# Refining a nanobody against a YdhG-like protein

The target is a YdhG-like domain-containing protein from Cytophagia, possibly a single domain of it.

Target sequence: MEEELFNQVRDTIISKHPEVTEGTMMSSPGIQLKGKNFAFFYKRSLTVRLGRDFEPESEGIHKYELLNPFKTKPPLKDWFVISYEEAEKWPMLAEIALNQMRSSK

Starting nanobody (VHH): EVQLVESGGGVVQPGGSLRLSCAASGFTFFISSNYWYRQAAGIERELIASINVFGRIKYVDSVKGRFTISRDNSENTMYLQMNSLRAEDTGLYYCAARLYTRGGTIRYWGQGTLVTVSS

Co-folded model of the target and the binder:
Amino acid sequence: MEEELFNQVRDTIISKHPEVTEGTMMSSPGIQLKGKNFAFFYKRSLTVRLGRDFEPESEGIHKYELLNPFKTKPPLKDWFVISYEEAEKWPMLAEIALNQMRSSK
Amino acid sequence: EVQLVESGGGVVQPGGSLRLSCAASGFTFFISSNYWYRQAAGIERELIASINVFGRIKYVDSVKGRFTISRDNSENTMYLQMNSLRAEDTGLYYCAARLYTRGGTIRYWGQGTLVTVSS
């Protein structure tokens, strides 16, 4: 169910935005703009680059964590692992991440 | 370039209604958190209504039940329906958007539209 929803989110955002393509990140299905990932399916979750200033709690997101690909370092500050418990928010979060990549042109 | 342009302000009697509009350009409005503020003479700008990126709406108590915030994504426009207006509602009304960008989170402001409630 989680991956099926991710695939649906991916397919929808690709259909709406011509420059968005499928990709991979960390051997997982991903979504790219001009060859750069902004989302991928990881830990049965939508993992999405929302930026270091994103405030999940202020947007009503409570089931999340920062992406940490490291053993002994702090997590990345700009990638968020958004639980399937927040699944209704996944499509909009993907759009926000896409817009963030586009925002300077 | 991002712009927010308010309209719909004017002079109205107590008990009357106005509908404010906030037209956005340079971004898709629904991917931001959106706000209405008002500022009466001599006081700080007050947040009165908000709608977040997921459509969750909040109001301050003084306008709850009288004001309604909404968005029309097809028109890229946010609205504030103001009913049962009171003299205390007089002020300059601003829309604002909080947008997550590559360079960080940015808050954009409109220029304001004046609402005068007088008998």

The site is mostly helical, with target Phe54, Ile61, Met92, Leu93 and Ile96 offering nonpolar surface, Glu59 a negative charge, and Asn99, Gln100 and Ser103 polar groups. Numbering runs sequentially along each chain, and CDR1 to CDR3 are the binder's variable loops. All structures and binding verdicts here are predictions from a modeled interface, not measurements.

Step 1. Binder Asn52, in CDR2, hydrogen-bonds to the backbone of target Glu59. Does histidine in place of Asn52 render the binder less effective? Result: Yes, it is predicted to be far less effective, and the starting design remains the current lead. No reliable bound structure emerges, perhaps because the bulkier ring cannot reproduce the amide's hydrogen bond.

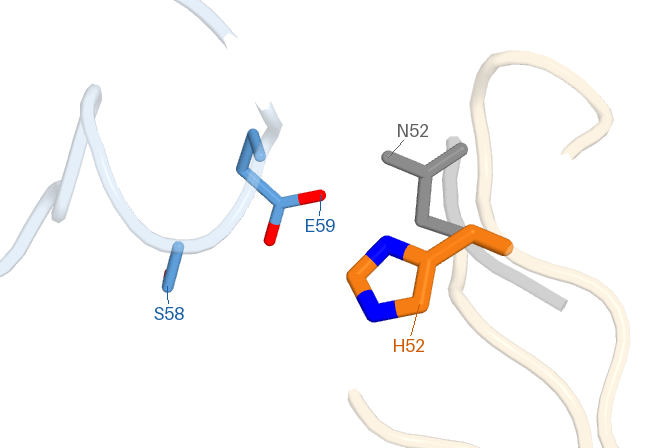
Histidine (orange) in place of binder Asn52 (gray), with target Ser58 and Glu59 (blue). Only one of the repeated predictions is pictured each time, with dashes for its possible hydrogen bonds; only those that persist from model to model count as bonds in the text.

Step 2. Binder Phe30, in CDR1, rests on target Met92, while binder Arg102, in CDR3, hydrogen-bonds to target Ser103 and Ser104. With tryptophan in place of Phe30 and glycine in place of Arg102, would binding suffer? Result: No, predicted binding improves, and both replacements are kept. Trp30 touches target Glu95 as well as Met92, and the Gly102 backbone bonds to target Gln100 and Ser103. CDR2 gains contacts with target Glu59, Gly60 and Met92. The larger ring, the more flexible loop, or both may be responsible.

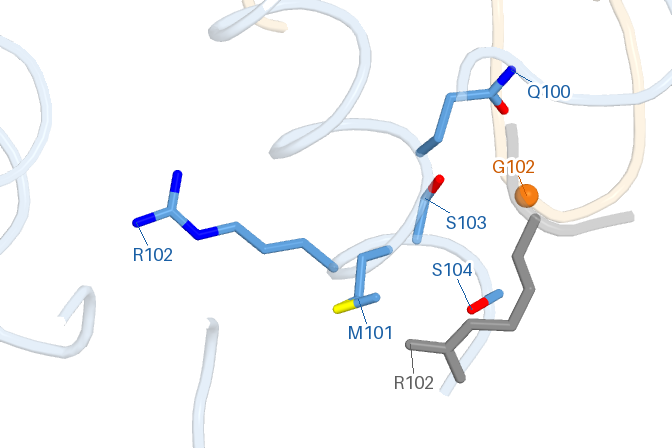
Glycine in place of binder Arg102, with target Gln100 through Ser104.

Step 3. Binder Phe54, in CDR2, nestles among target Glu59, Ile61, Lys89, Met92 and Leu93, and binder Gly102 bonds to target Gln100 and Ser103. How do tyrosine in place of Phe54 and serine in place of Gly102 look for binding? Result: Poor; predicted binding deteriorates sharply. The binder cannot be placed with confidence. Burying a hydroxyl in a largely nonpolar pocket may be costly, though the serine could also contribute.

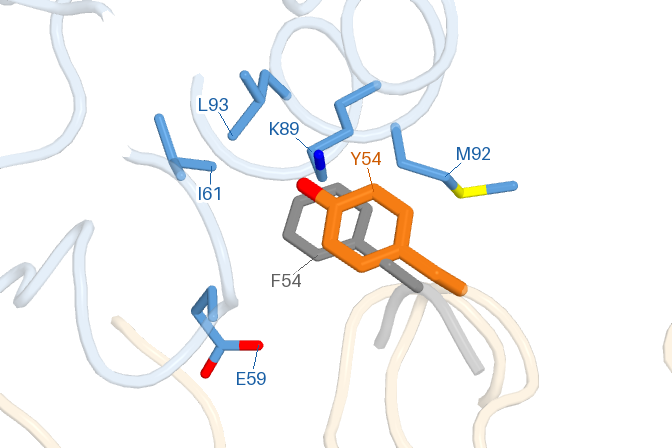
Tyrosine in place of binder Phe54, with target Glu59, Ile61, Lys89, Met92 and Leu93.

Step 4. Binder Thr101, in CDR3, only grazes target Gln100 and Ser103. Is the variant with arginine in place of Thr101 predicted to be the better binder? Result: No, it is predicted to be comparable, and the current lead stands. Arg101 bonds to target Gln100 through its backbone, while contacts elsewhere are both gained and lost. The new side chain itself seems to add little.

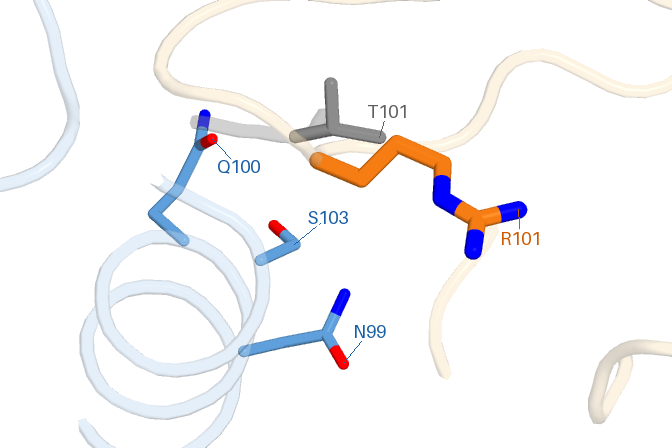
Arginine in place of binder Thr101, with target Asn99, Gln100 and Ser103.

Step 5. Binder Phe54 occupies the pocket by target Ile61 and Leu93. Binder Tyr100, in CDR3, lies against target Phe54, Glu59 and Ile96 and hydrogen-bonds to Glu59 and Asn99. Do histidine in place of binder Phe54 and threonine in place of Tyr100 make the binder less effective? Result: Yes, much less effective in the prediction. No dependable complex appears. Both positions lose nonpolar surface, and either loss could be decisive.

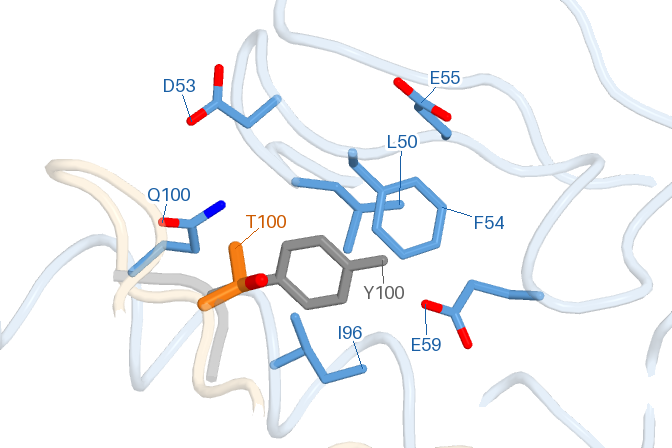
Threonine in place of binder Tyr100, laid onto the earlier design's pose, with target Phe54, Glu59 and Ile96.

Step 6. Binder Tyr100 spans target Phe54, Glu59 and Ile96, whereas binder Gly103, also in CDR3, just brushes target Ser103. With asparagine in place of Tyr100 and glutamine in place of Gly103, would binding suffer? Result: Yes, it is expected to suffer greatly. The binder's position becomes uncertain. Losing the aromatic ring is a likely cause, although replacing glycine may also constrain the loop.

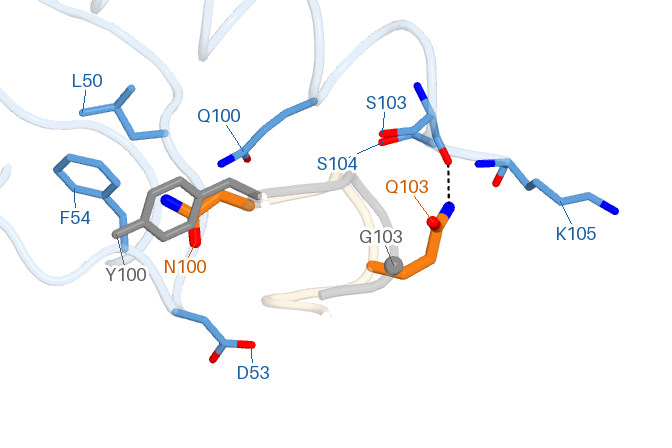
Asparagine and glutamine in place of binder Tyr100 and Gly103, with target Asp53, Phe54, Gln100 and Ser103.

Step 7. Binder Phe54 sits against target Ile61, Met92 and their neighbors, and binder Leu99, in CDR3, scarcely meets target Asn99. How do leucine in place of Phe54 and lysine in place of Leu99 look for binding? Result: Poor; computed binding falls steeply. No convincing arrangement is found. Leucine may fill the pocket less well than a flat ring, but the lysine's effect cannot be separated.

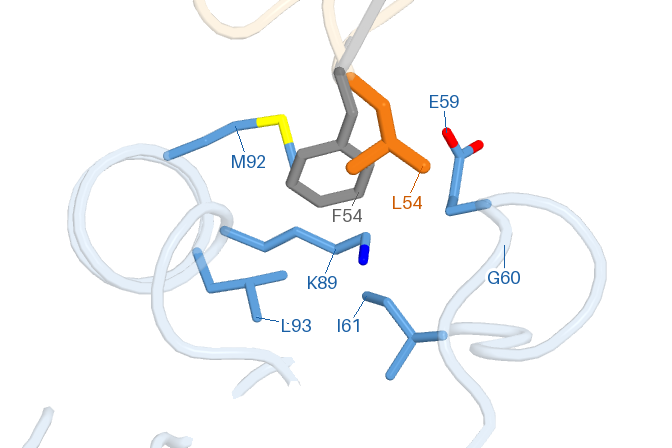
Leucine in place of binder Phe54, with target Glu59, Ile61, Lys89, Met92 and Leu93.

Step 8. Binder Ile31, in CDR1, touches target Met92 and Asn99, and the binder's Gly102 backbone bonds to target Gln100 and Ser103. Is the variant with valine in place of Ile31 and isoleucine in place of Gly102 predicted to bind better? Result: No, it is predicted to bind worse. Val31 keeps target Asn99, but both it and binder Trp30 lose target Met92. Ile102 leans on target Ser104 without the former backbone bonds. Shorter reach in CDR1 or a reshaped CDR3 could explain the decline.

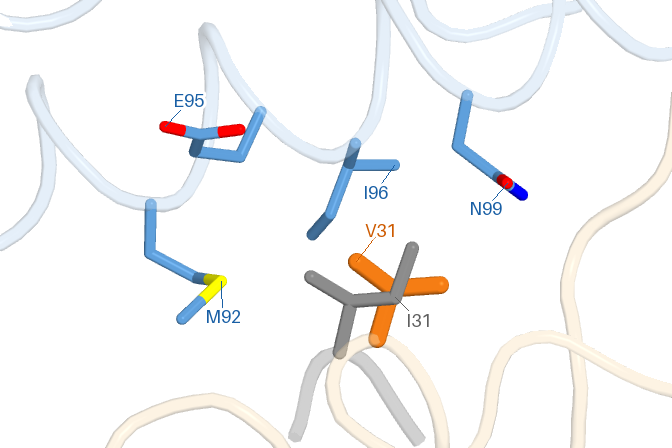
Valine in place of binder Ile31, with target Met92, Glu95, Ile96 and Asn99.

Step 9. Binder Ile31 contacts target Met92 and Asn99, and binder Arg56, in CDR2, rests on target Gly60. Do phenylalanine in place of Ile31 and histidine in place of Arg56 render the binder less effective? Result: Yes, less effective as modeled. Phe31 meets target Glu95, Ile96 and Asn99, while His56 makes no lasting contact. Hydrogen bonds shift around target Glu59, and CDR3 loses backbone bonds to target Asp53 and Gln100. The larger ring may nudge the binder aside, or the arginine may be missed.

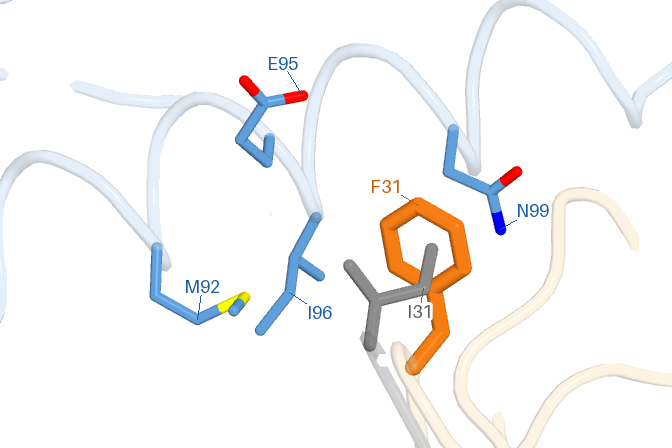
Phenylalanine in place of binder Ile31, with target Met92, Glu95, Ile96 and Asn99.

Step 10. Binder Arg98, in CDR3, forms a salt bridge with target Glu59. With lysine in place of Arg98, would binding suffer? Result: No, it is predicted to improve, and Lys98 joins the current lead. The salt bridge persists, binder Ser33 regains a hydrogen bond to target Glu59, and binder Arg56 leaves target Gly60. Lysine's smaller charged tip may leave more room for other partners around the glutamate.

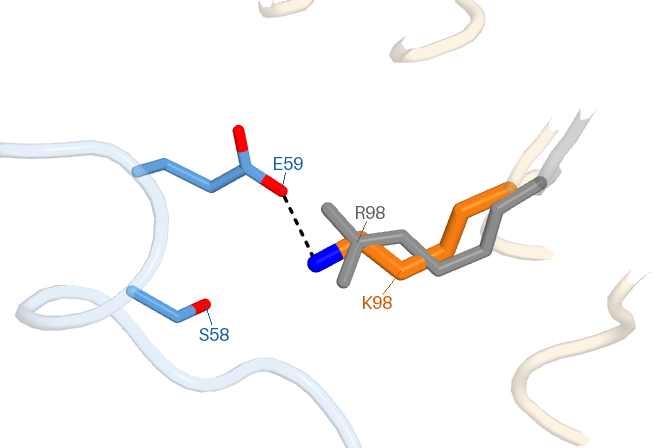
Lysine in place of binder Arg98, with target Ser58 and Glu59.

Step 11. Binder Trp30 covers target Met92 and Glu95, and binder Phe54 fills the pocket by target Ile61 and Leu93. How does leucine in place of both Trp30 and Phe54 look for binding? Result: Poor; modeled binding is far weaker. No trustworthy pose remains. Leu54 is shared with step 7, which suggests that the pocket needs the ring, although neither step isolates it.

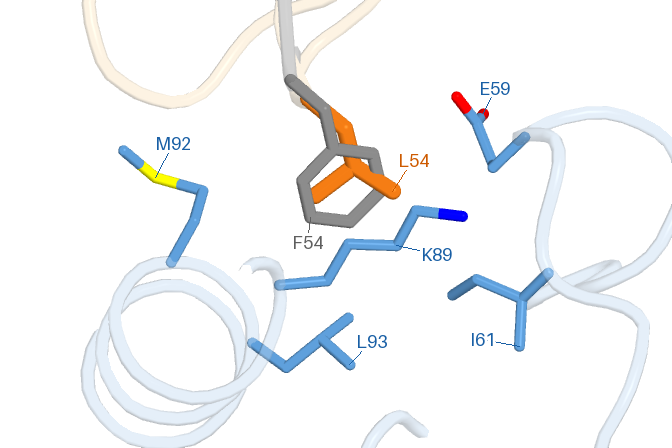
Leucine in place of binder Phe54, with target Glu59, Ile61, Lys89, Met92 and Leu93.

Step 12. Binder Asn52 bonds to the backbone of target Glu59, and binder Gly104, in CDR3, lightly touches target Asp53. Is the variant with glutamate in place of Asn52 and arginine in place of Gly104 predicted to be the better binder? Result: No, it is predicted to be far worse. The complex is left unresolved. A longer, acidic side chain may crowd and repel target Glu59, and the arginine could disturb CDR3.

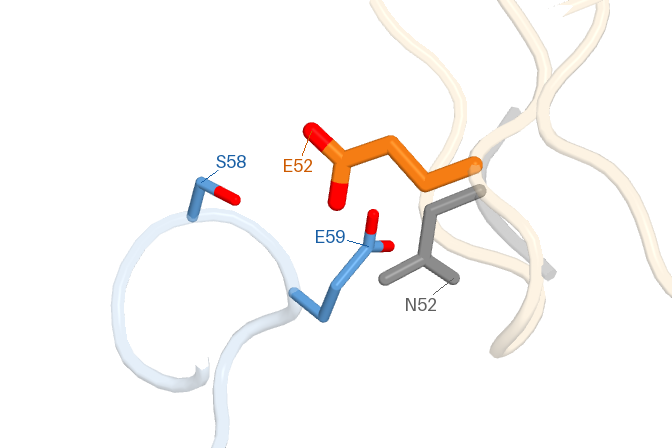
Glutamate in place of binder Asn52, with target Ser58 and Glu59.

Step 13. Binder Tyr100 engages target Phe54, Glu59, Ile96 and Asn99, while binder Thr101 skims target Gln100 and Ser103. Do histidine in place of Tyr100 and leucine in place of Thr101 make the binder less effective? Result: Yes, it is expected to be less effective. His100 touches target Phe54, Ile96 and Gln100 and still bonds to Glu59, but the backbone bond to Asn99 is gone. Leu101 makes only faint contact. A smaller aromatic ring seems to do part of tyrosine's job, though leucine may share the blame.

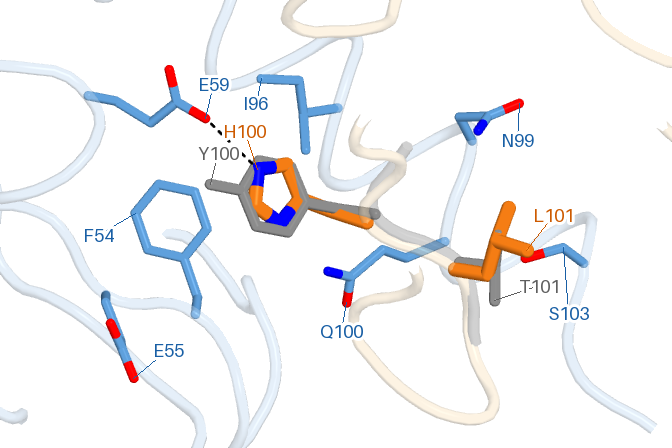
Histidine and leucine in place of binder Tyr100 and Thr101, with target Phe54, Glu59, Ile96 and Gln100.

Step 14. Binder Asn52 and Tyr100 both hydrogen-bond to target Glu59, and the tyrosine also covers target Phe54 and Ile96. With aspartate in place of Asn52 and arginine in place of Tyr100, would binding suffer? Result: Yes, predicted binding suffers severely. The binder finds no clear seat. Aspartate may repel the glutamate, and arginine, despite its complementary charge, probably cannot replace the ring's packing.

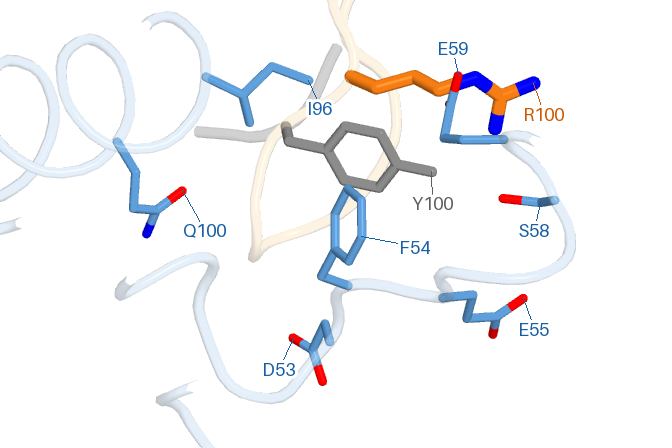
Arginine in place of binder Tyr100, with target Phe54, Glu59, Ile96 and Gln100.

Step 15. Binder Thr101 grazes target Gln100 and Ser103, and binder Gly104 hardly reaches target Asp53. How do arginine in place of Thr101 and serine in place of Gly104 look for binding? Result: Promising; predicted binding improves, and both are carried forward. Each new residue bonds to target Gln100 through its backbone. Binder Ile31 shifts from target Met92 to Glu95 and Ile96, and binder Val53 reaches target Glu59. Arg101 alone changes little in step 4, so the serine may help by settling the loop, although that earlier variant also lacks Lys98.

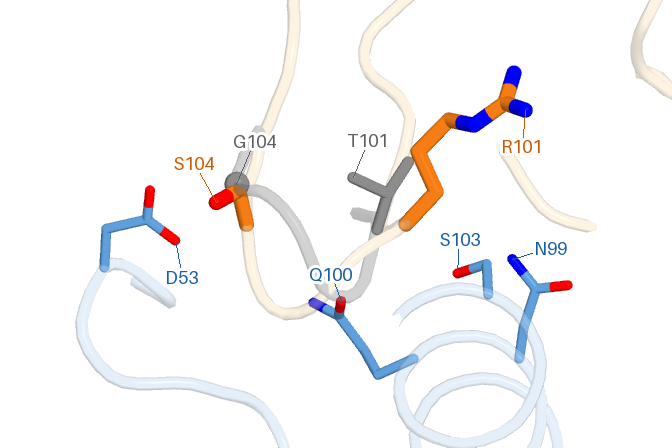
Arginine and serine in place of binder Thr101 and Gly104, with target Asp53, Asn99, Gln100 and Ser103.

Step 16. Binder Asn52 bonds to the backbone of target Glu59, and the binder's Gly103 backbone now bonds to target Gln100. Is the variant with histidine in place of Asn52 and isoleucine in place of Gly103 predicted to bind better? Result: No, it is predicted to bind much worse. No credible complex results. His52 alone is similarly damaging in step 1 and may suffice here, so little can be learned about the isoleucine.

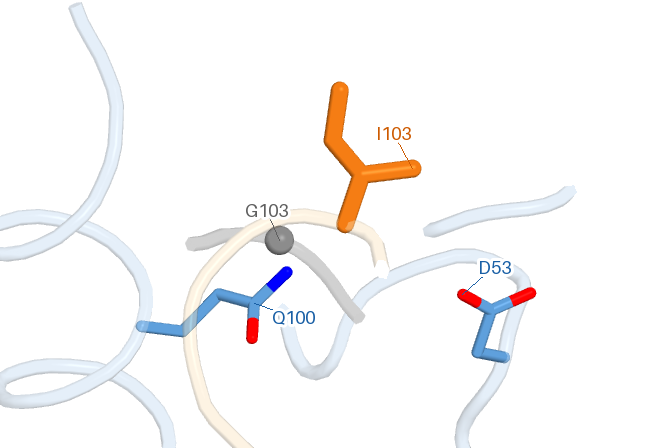
Isoleucine in place of binder Gly103, with target Asp53 and Gln100.

Step 17. Binder Thr28, in CDR1, and Gly55, in CDR2, have no consistent contact with the target. Do aspartate in place of Thr28 and arginine in place of Gly55 render the binder less effective? Result: No, it is predicted to be more effective, and both are kept. Asp28 still has no regular partner, and Arg55 only brushes target Met92, so the contacts do not explain the gain.

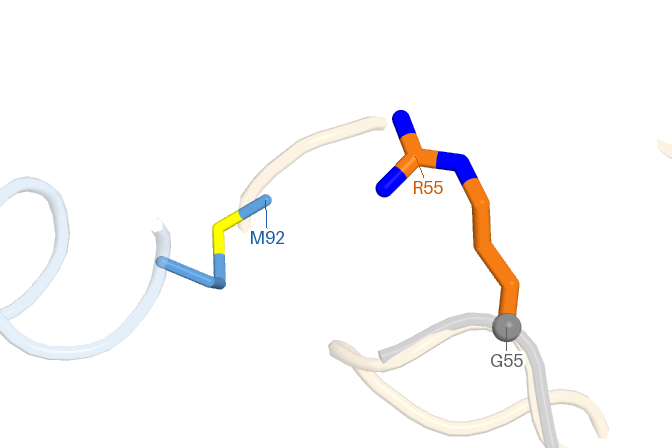
Arginine in place of binder Gly55, with target Met92.

The best design overall comes from step 17 and is predicted to bind far better than the start, with a confidently modeled interface. It carries Asp28, Trp30, Arg55, Lys98, Arg101, Gly102 and Ser104.

Final nanobody: EVQLVESGGGVVQPGGSLRLSCAASGFDFWISSNYWYRQAAGIERELIASINVFRRIKYVDSVKGRFTISRDNSENTMYLQMNSLRAEDTGLYYCAAKLYRGGSTIRYWGQGTLVTVSS

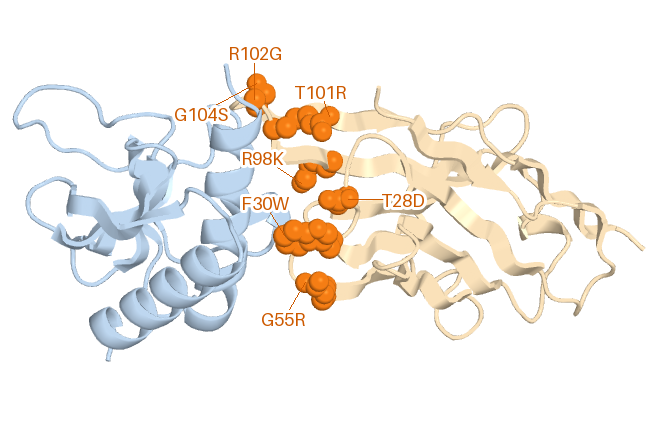
The final complex, with the target pale blue, the binder pale orange and side chains that differ from the start as orange spheres.

The predictions favor a binder that surrounds target Glu59 with polar partners: a small neutral amide at binder position 52, hydroxyls at 33 and 100, and a positive charge at 98, where lysine does better than arginine. They also favor covering the neighboring nonpolar surface, with binder Phe54 in the pocket by target Ile61, Met92 and Leu93, binder Tyr100 against target Phe54 and Ile96, and binder Trp30, Ile31 and Val53 along the helix bearing target Met92 and Ile96. Binder positions 101 to 104 hold target Gln100 through their backbone, which appears to suit glycines at 102 and 103.

The predictions argue most directly against histidine at binder position 52. They also disfavor acids there, replacing binder Phe54 or Tyr100, resizing Ile31, and bulky side chains at 102 to 104, though each of those cautions rests on paired replacements.